Scientist: The target is a PadR family transcriptional regulator from a Gemmatimonadota bacterium.
Target sequence: MPRPSDPRTPPLRPPVFHILLALAGQDLHGLGIADEVEKASGGALELGPATLYRSLAELSDHGLVTVLPKGPPGADPRRKYYRITEPGRELVTTEATRLAGVLEVARARSVLPRGT
Starting minibinder, our first template: DEGLEISRRRLERAEEELEEIEEDEEFNYVLEYIVENALDILAVYRVSPEEARELIEELRDVYSKAKAREGISEETLEKLREIIEEFEEIERSQ

Computed backbone of the complex, before any changes:
Amino acid sequence: MPRPSDPRTPPLRPPVFHILLALAGQDLHGLGIADEVEKASGGALELGPATLYRSLAELSDHGLVTVLPKGPPGADPRRKYYRITEPGRELVTTEATRLAGVLEVARARSVLPRGT
Amino acid sequence: DEGLEISRRRLERAEEELEEIEEDEEFNYVLEYIVENALDILAVYRVSPEEARELIEELRDVYSKAKAREGISEETLEKLREIIEEFEEIERSQ
Repeated sequence: MPRPSDPRTPPLRPPVFHILLALAGQDLHGLGIADEVEKASGGALELGPATLYRSLAELSDHGLVTVLPKGPPGADPRRKYYRITEPGRELVTTEATRLAGVLEVARARSVLPRGT
Repeated sequence: DEGLEISRRRLERAEEELEEIEEDEEFNYVLEYIVENALDILAVYRVSPEEARELIEELRDVYSKAKAREGISEETLEKLREIIEEFEEIERSQ
């Protein structure tokens, strides 16, 4: 049985899913990830300091993200930048596909308003 | 301005969180957030010497608390020390 803390076990915990989704679009540093997560969730998910960096460490330990050896030009060298790995991209794609299926059930049952 | 004020409120909130943290690993995560926020302030905003002085006082307090613990990342502590030195240079530039 997978451990509860394994980030790869569906359904993905919200910080895991949203961090991978943010990084699927671009390489980001930690605060940039938090900003993208808040934006993409419509403000519903604000990653606190401990949750953010604990999640990033966990994802890195499982090979789902990697810390880049060098940030973009002009970036402070002390700042860590993260990139989603191919396993991370596969994981978030699988979870997004699962969620799309859940949304189709919600539409079929009229839980979602028409036109949303 | 408004952007600096937001960054300062993020820092204040993180500092308050540090006071409630018992575990060194959790302390390290919040400390990393503080370092990243301070780097944003350095990179994005032009702080006055007075604002730099206030930041120096706050960050030195964080540094002292971190040094008092045994399980804190030396790499993160070194980054914080270097950031404090940069704010000290800003304070002195006037």
Nothing here has been measured: the structures and the binding outcomes are all computed predictions. The first candidate carries p.Glu36Gln, in the binder's helix 2. How does it fare?

Colleague: It ranks higher than the template and is predicted to bind more tightly, so it becomes the new template. Binder Glu36 lies against target Leu31 and forms a salt bridge with target Arg79. Gln36 keeps the leucine contact and hydrogen-bonds to Arg79 and to the backbone of Arg78. Nearby, Glu32 loses its salt bridge with target Lys80, while Ala14, Tyr33 and Leu39 gain contacts with Pro49, Gly48 and Asp76. A neutral amide probably suits this spot because it can hydrogen-bond without carrying a charge.

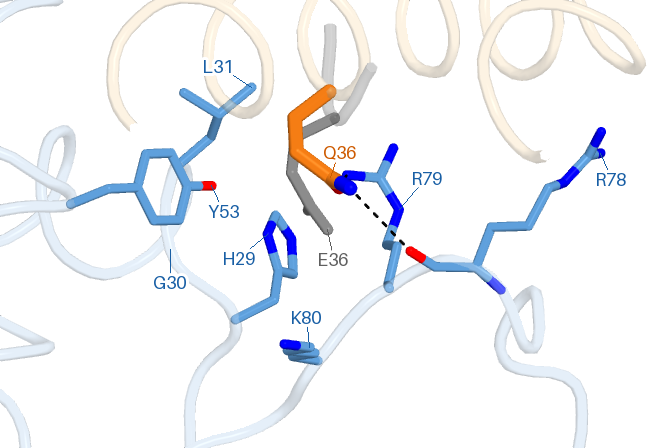
Close-up of p.Glu36Gln, with the old side chain in gray, the new one in orange and target residues, including Leu31, Arg78 and Arg79, in blue. Dashes in these pictures mark polar contacts in a single prediction; only those that persist from model to model count as bonds in the text.

Scientist: Next is p.Glu82Asp, in helix 4. It keeps the negative charge on a shorter side chain. What happens?

Colleague: It ranks about level with the template, which stays as it is. Glu82 forms a salt bridge with target Arg78, and Asp82 hardly reaches that arginine. The shorter side chain likely explains the lost contact, yet losing it costs little in the prediction.

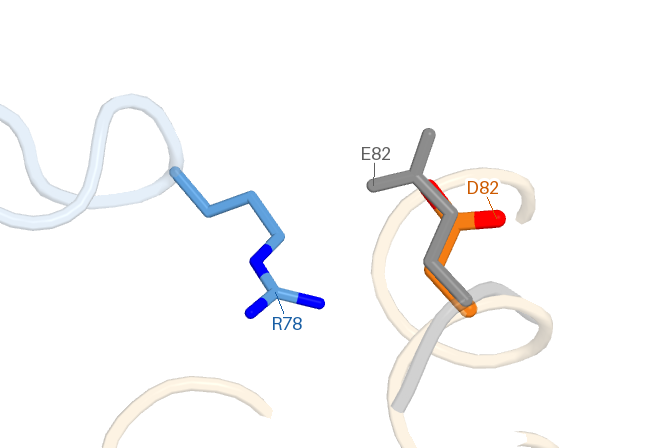
Close-up of p.Glu82Asp beside target Arg78.

Scientist: Then p.Tyr33Thr, in the middle of helix 2. Does a small polar residue serve there?

Colleague: This candidate ranks far lower, so the template is unchanged. Tyr33 rests on five target residues: Leu31, Gly48, Pro49, Leu52 and Tyr53. Thr33 touches only Pro49 and Tyr53, though it adds a hydrogen bond to the backbone of Pro49. Gln36 also loses its hydrogen bond to Arg79. The likely reason is size: threonine is too small to cover the surface the tyrosine covers.

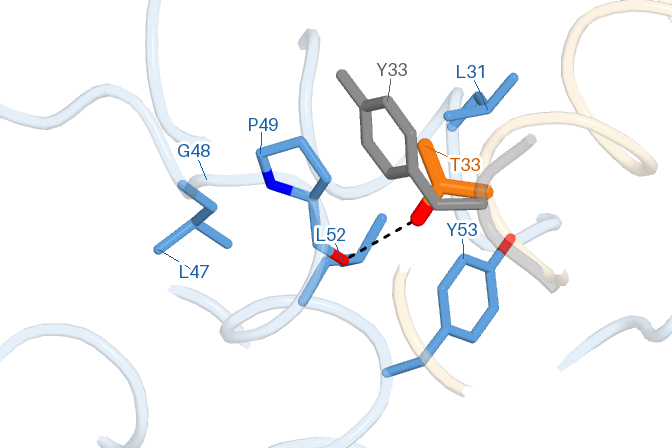
Close-up of p.Tyr33Thr with target residues including Leu31, Pro49, Leu52 and Tyr53.

Scientist: The next substitution is p.Val30Trp, also in helix 2. How does the much larger side chain do?

Colleague: It ranks lower and is predicted to bind more weakly; the template stands. Val30 sits against target Pro49 and Ala50, whereas Trp30 keeps only Pro49. Around it, Ala14 and Glu17 let go of Pro49, and Glu26 loses its salt bridge with Arg54. Tyr29 picks up Ala50, a small return. Tryptophan's bulk may be crowding a place that fits a compact side chain.

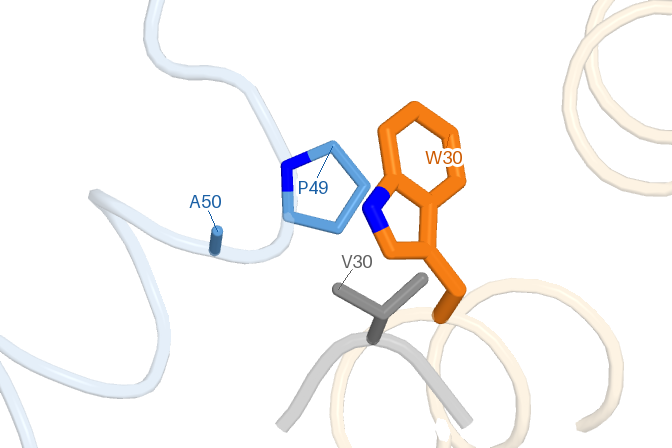
Close-up of p.Val30Trp with target Pro49 and Ala50.

Scientist: Back to position 33 with p.Tyr33Ile, which is nonpolar but not aromatic. Where does it land?

Colleague: Far lower than the template, which we keep. Ile33 holds on to target Pro49 and Tyr53 but loses Leu31, Gly48 and Leu52. The whole binder also shifts in the model: Glu17 and Val30 leave Pro49, and Gln36 leaves Leu31. Some new contacts form, such as Asp40 against Leu31, without rescuing the ranking. Being nonpolar is apparently not enough here; the tyrosine's larger, aromatic side chain seems to matter.

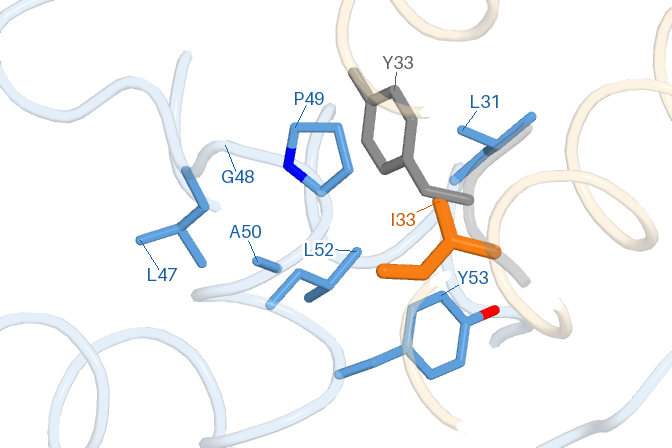
Close-up of p.Tyr33Ile with target residues including Leu31, Pro49, Leu52 and Tyr53.

Scientist: What about p.Leu39Asn, further along helix 2?

Colleague: That one ranks lower, and the template remains. Leu39 lies against target Asp76, Arg78 and Arg79. Asn39 hydrogen-bonds to Asp76 and Arg78 but no longer touches Arg79, and Gln36 loses its hydrogen bond to Arg79 as well. Ile83 gains a contact with Arg78. The new polar contacts evidently don't make up for the leucine's greasy surface, which may be what covers the arginine side chains.

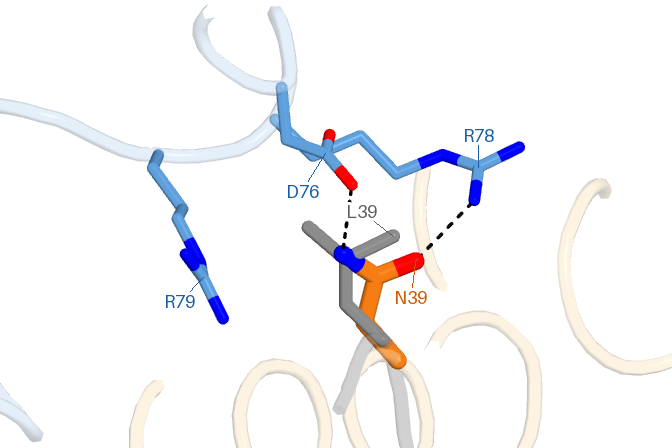
Close-up of p.Leu39Asn with target Asp76, Arg78 and Arg79.

Scientist: Position 33 once more, now with a charge: p.Tyr33Glu. What is the result?

Colleague: The candidate ranks far lower, so no change to the template. Glu33 still touches target Pro49 and Tyr53, but Leu31, Gly48 and Leu52 are lost, just as with isoleucine. Gln36 drops its hydrogen bond to Arg79, and Leu39 its contact with Asp76. A charged group is a poor match for a mostly nonpolar surface, which probably adds to the loss of the ring.

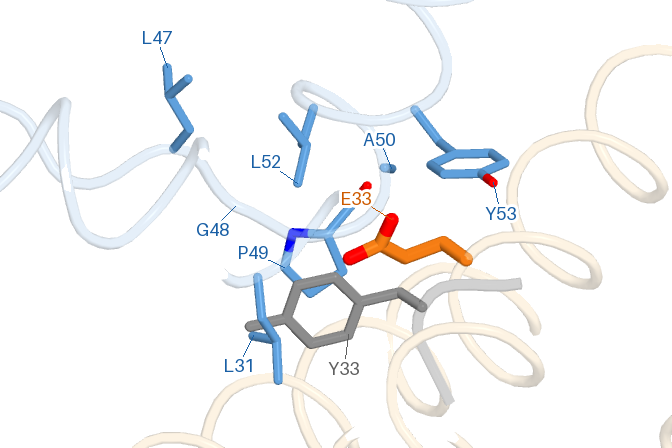
Close-up of p.Tyr33Glu with target residues including Leu31, Pro49, Leu52 and Tyr53.

Scientist: Next door to Gln36 comes p.Asn37Arg. How does the longer, positively charged residue compare?

Colleague: It ranks higher and is predicted to bind more tightly, so it becomes the template, now carrying both Gln36 and Arg37. Asn37 has only a marginal contact with target Leu31, while Arg37 lies properly against it. Tyr33 gives up Gly48 in exchange. The gain plausibly comes from reach, since arginine has a long, partly nonpolar side chain; the model shows no salt bridge for it.

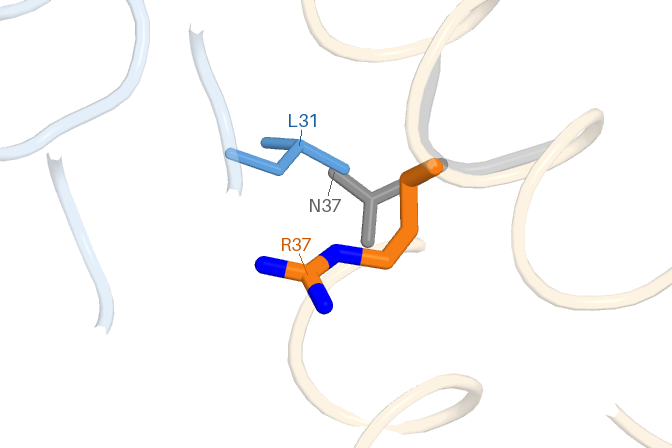
Close-up of p.Asn37Arg with target Leu31.

Scientist: On that template, p.Asp40Gln removes a negative charge near the end of helix 2. What does that do?

Colleague: It ranks far lower, and the template holds. Asp40 forms a salt bridge with target Arg79. Gln40 has none, only a faint contact with target Asp35. The binder shifts in the model, and Glu26, Gln36 and Leu39 lose contacts with Arg54, Arg79 and Asp76 in turn. Losing the charge that pairs with Arg79 is the likeliest cause.

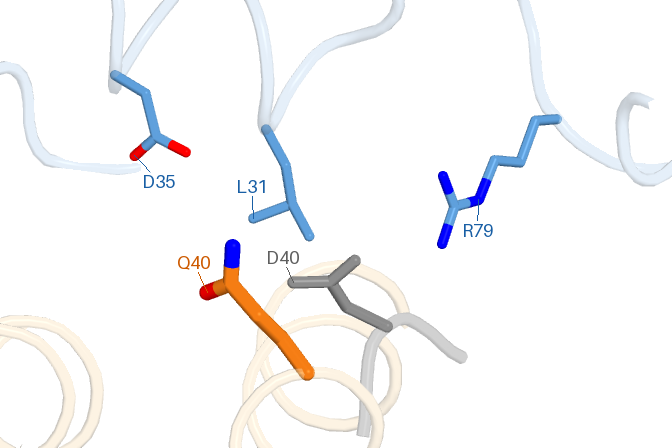
Close-up of p.Asp40Gln with target Leu31, Asp35 and Arg79.

Scientist: p.Tyr29Glu puts an acid near target Arg54, at the start of helix 2. Is that a fair trade for the ring?

Colleague: Not by the prediction: it ranks far lower, and the template stays. Tyr29 covers target Tyr53, Arg54 and Ala57. Glu29 does gain a salt bridge with Arg54 and still touches Tyr53, but Ala57 is lost. Glu26 moves from Arg54 to Ala50, and Gln36 no longer lies against Arg79. The aromatic surface seems to be worth more here than one extra charge pair.

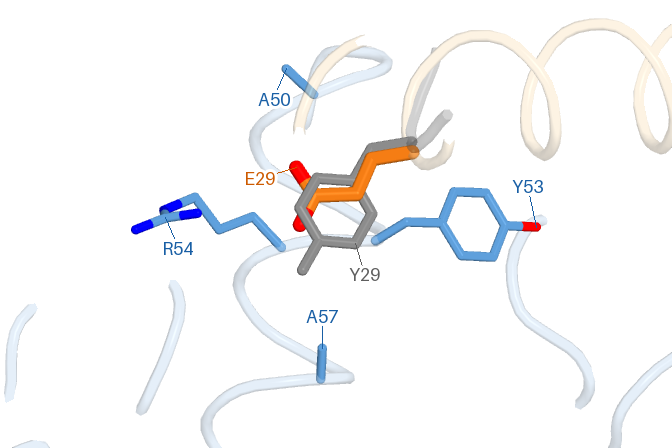
Close-up of p.Tyr29Glu with target Ala50, Tyr53, Arg54 and Ala57.

Scientist: Now p.Gln36Arg, which places a positive charge at position 36. How does it rank?

Colleague: Far lower, with the template unchanged. The model gives no placement of this candidate that can be trusted, so its new contacts can't be described. What is at stake is Gln36's contact with target Leu31 and its hydrogen bonds to Arg79 and the Arg78 backbone. Repulsion between the new arginine and those two target arginines is a reasonable suspect.

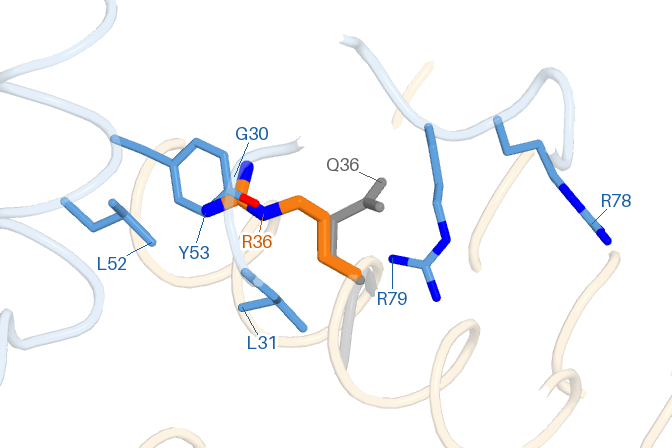
Close-up of p.Gln36Arg, laid onto the earlier design's pose, with target residues including Leu31, Arg78 and Arg79.

Scientist: And p.Gln36Val, with no charge and no polar group at all?

Colleague: This candidate ranks lower, so the template is kept. Val36 retains target Leu31 but has neither hydrogen bond, and it no longer touches Arg79. Leu39 loses Arg79 too, while Glu32 regains a salt bridge with Lys80. Valine can't hydrogen-bond through its side chain, which probably accounts for much of the drop.

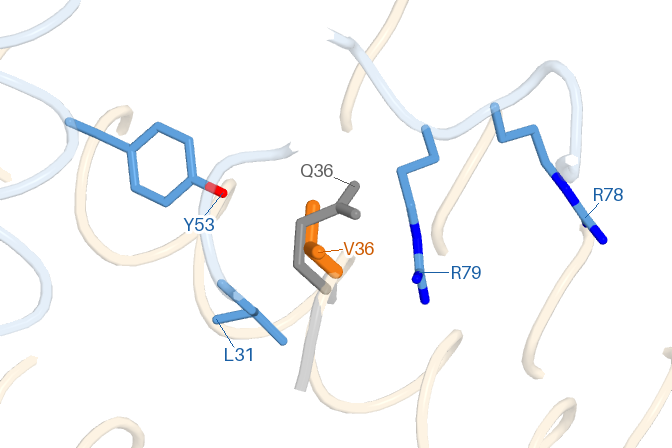
Close-up of p.Gln36Val with target Leu31, Tyr53, Arg78 and Arg79.

Scientist: p.Arg37Lys swaps one long basic residue for another. Any difference?

Colleague: Essentially none; it ranks level with the template, which we leave alone. Lys37 lies against target Leu31 just as Arg37 does. That fits the idea that a long side chain with a nonpolar stretch is what counts at this position.

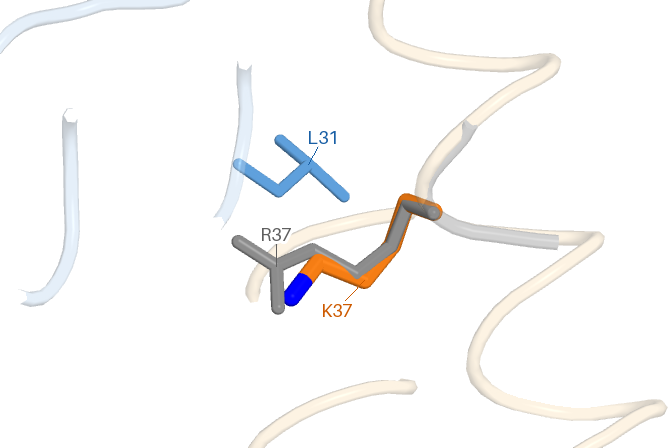
Close-up of p.Arg37Lys with target Leu31.

Scientist: Helix 4 again, with p.Glu82Met. What if the charge goes entirely?

Colleague: The ranking is about the same, and the template stays. Met82 hardly touches target Arg78, so the salt bridge is gone, as it was with aspartate. Glu86 also pairs with Arg78 in the template, which may be why Glu82 can be spared.

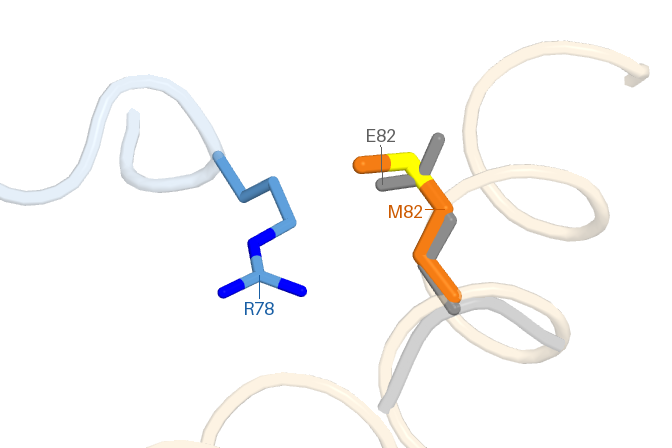
Close-up of p.Glu82Met beside target Arg78.

Scientist: p.Arg13His is in helix 1. Does it matter?

Colleague: Hardly: it ranks about level, and the template doesn't change. Arg13 forms a salt bridge with target Glu46, and His13 makes no lasting contact with the target. Glu26 also stops lying against Arg54. This salt bridge seems to add little to the predicted binding, though the contacts don't show why.

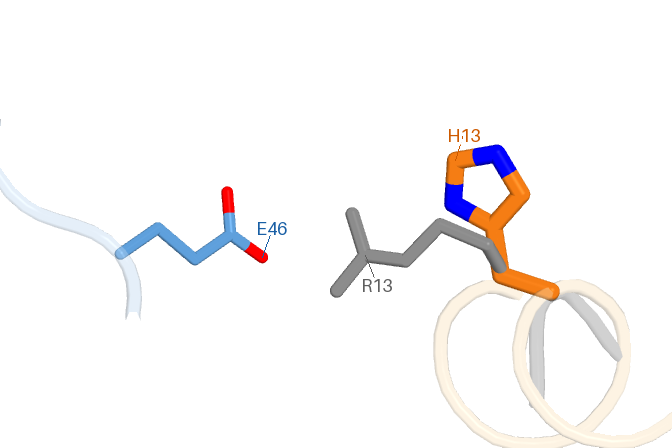
Close-up of p.Arg13His with target Glu46.

Scientist: And p.Leu39Glu, which sets an acid among target arginines?

Colleague: It ranks lower and is predicted to bind more weakly, so the template stands. Glu39 forms salt bridges with target Arg78 and Arg79, but it also sits close to Asp76, another negative charge. Elsewhere, Tyr29 loses Arg54 and Ala57, while Arg9 and Glu17 gain polar contacts. Repulsion from Asp76 and the loss of leucine's nonpolar surface could both contribute.

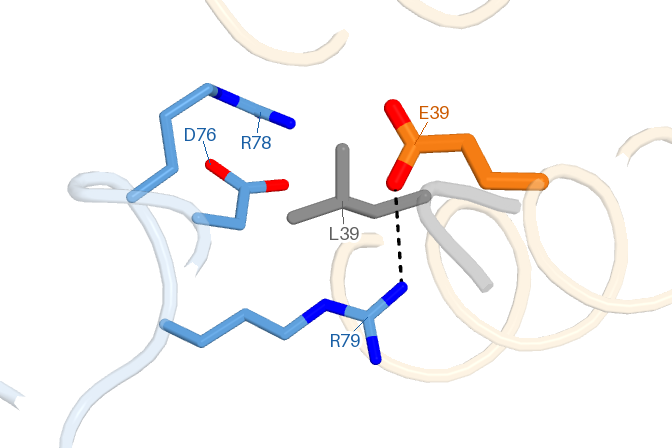
Close-up of p.Leu39Glu with target Asp76, Arg78 and Arg79.

Scientist: So which design comes out on top?

Colleague: The template as it now stands, with p.Glu36Gln and p.Asn37Arg. It ranks far higher than the starting design, and its modelled interface is confident.
Best design: DEGLEISRRRLERAEEELEEIEEDEEFNYVLEYIVQRALDILAVYRVSPEEARELIEELRDVYSKAKAREGISEETLEKLREIIEEFEEIERSQ

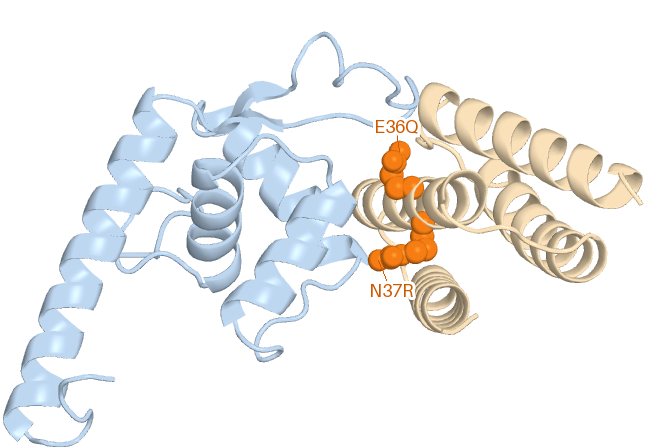
The whole final complex, with the target in pale blue, the binder in pale orange and the side chains that differ from the start as orange spheres.

Scientist: What, then, does this target want from a binder?

Colleague: The predictions favor a helix 2 that carries most of the interface. Its center should be aromatic: Tyr33 covers target Leu31, Pro49, Leu52 and Tyr53, and threonine, isoleucine and glutamate all fall far short there. Tyr29 appears to play a similar part over Tyr53, Arg54 and Ala57, though only glutamate was tried in its place. Between them, position 30 favors compact valine over bulky tryptophan against Pro49 and Ala50.

Toward target Arg78 and Arg79, the needs turn more exact. Position 36 favors a neutral side chain that can hydrogen-bond: glutamate and valine rank lower than glutamine, and arginine far lower. Position 37 favors a long basic side chain along Leu31, with arginine and lysine equivalent. Position 39 favors leucine over asparagine or glutamate, even though both make polar contacts. Position 40 favors an acid to pair with Arg79, judging from the glutamine swap alone.

The edges are more forgiving. Position 82 tolerates aspartate or methionine, and position 13 tolerates histidine, so those salt bridges look dispensable one at a time. What to avoid is trading nonpolar or aromatic cover for a new polar contact, putting positive charge at position 36, or removing the negative charge at position 40.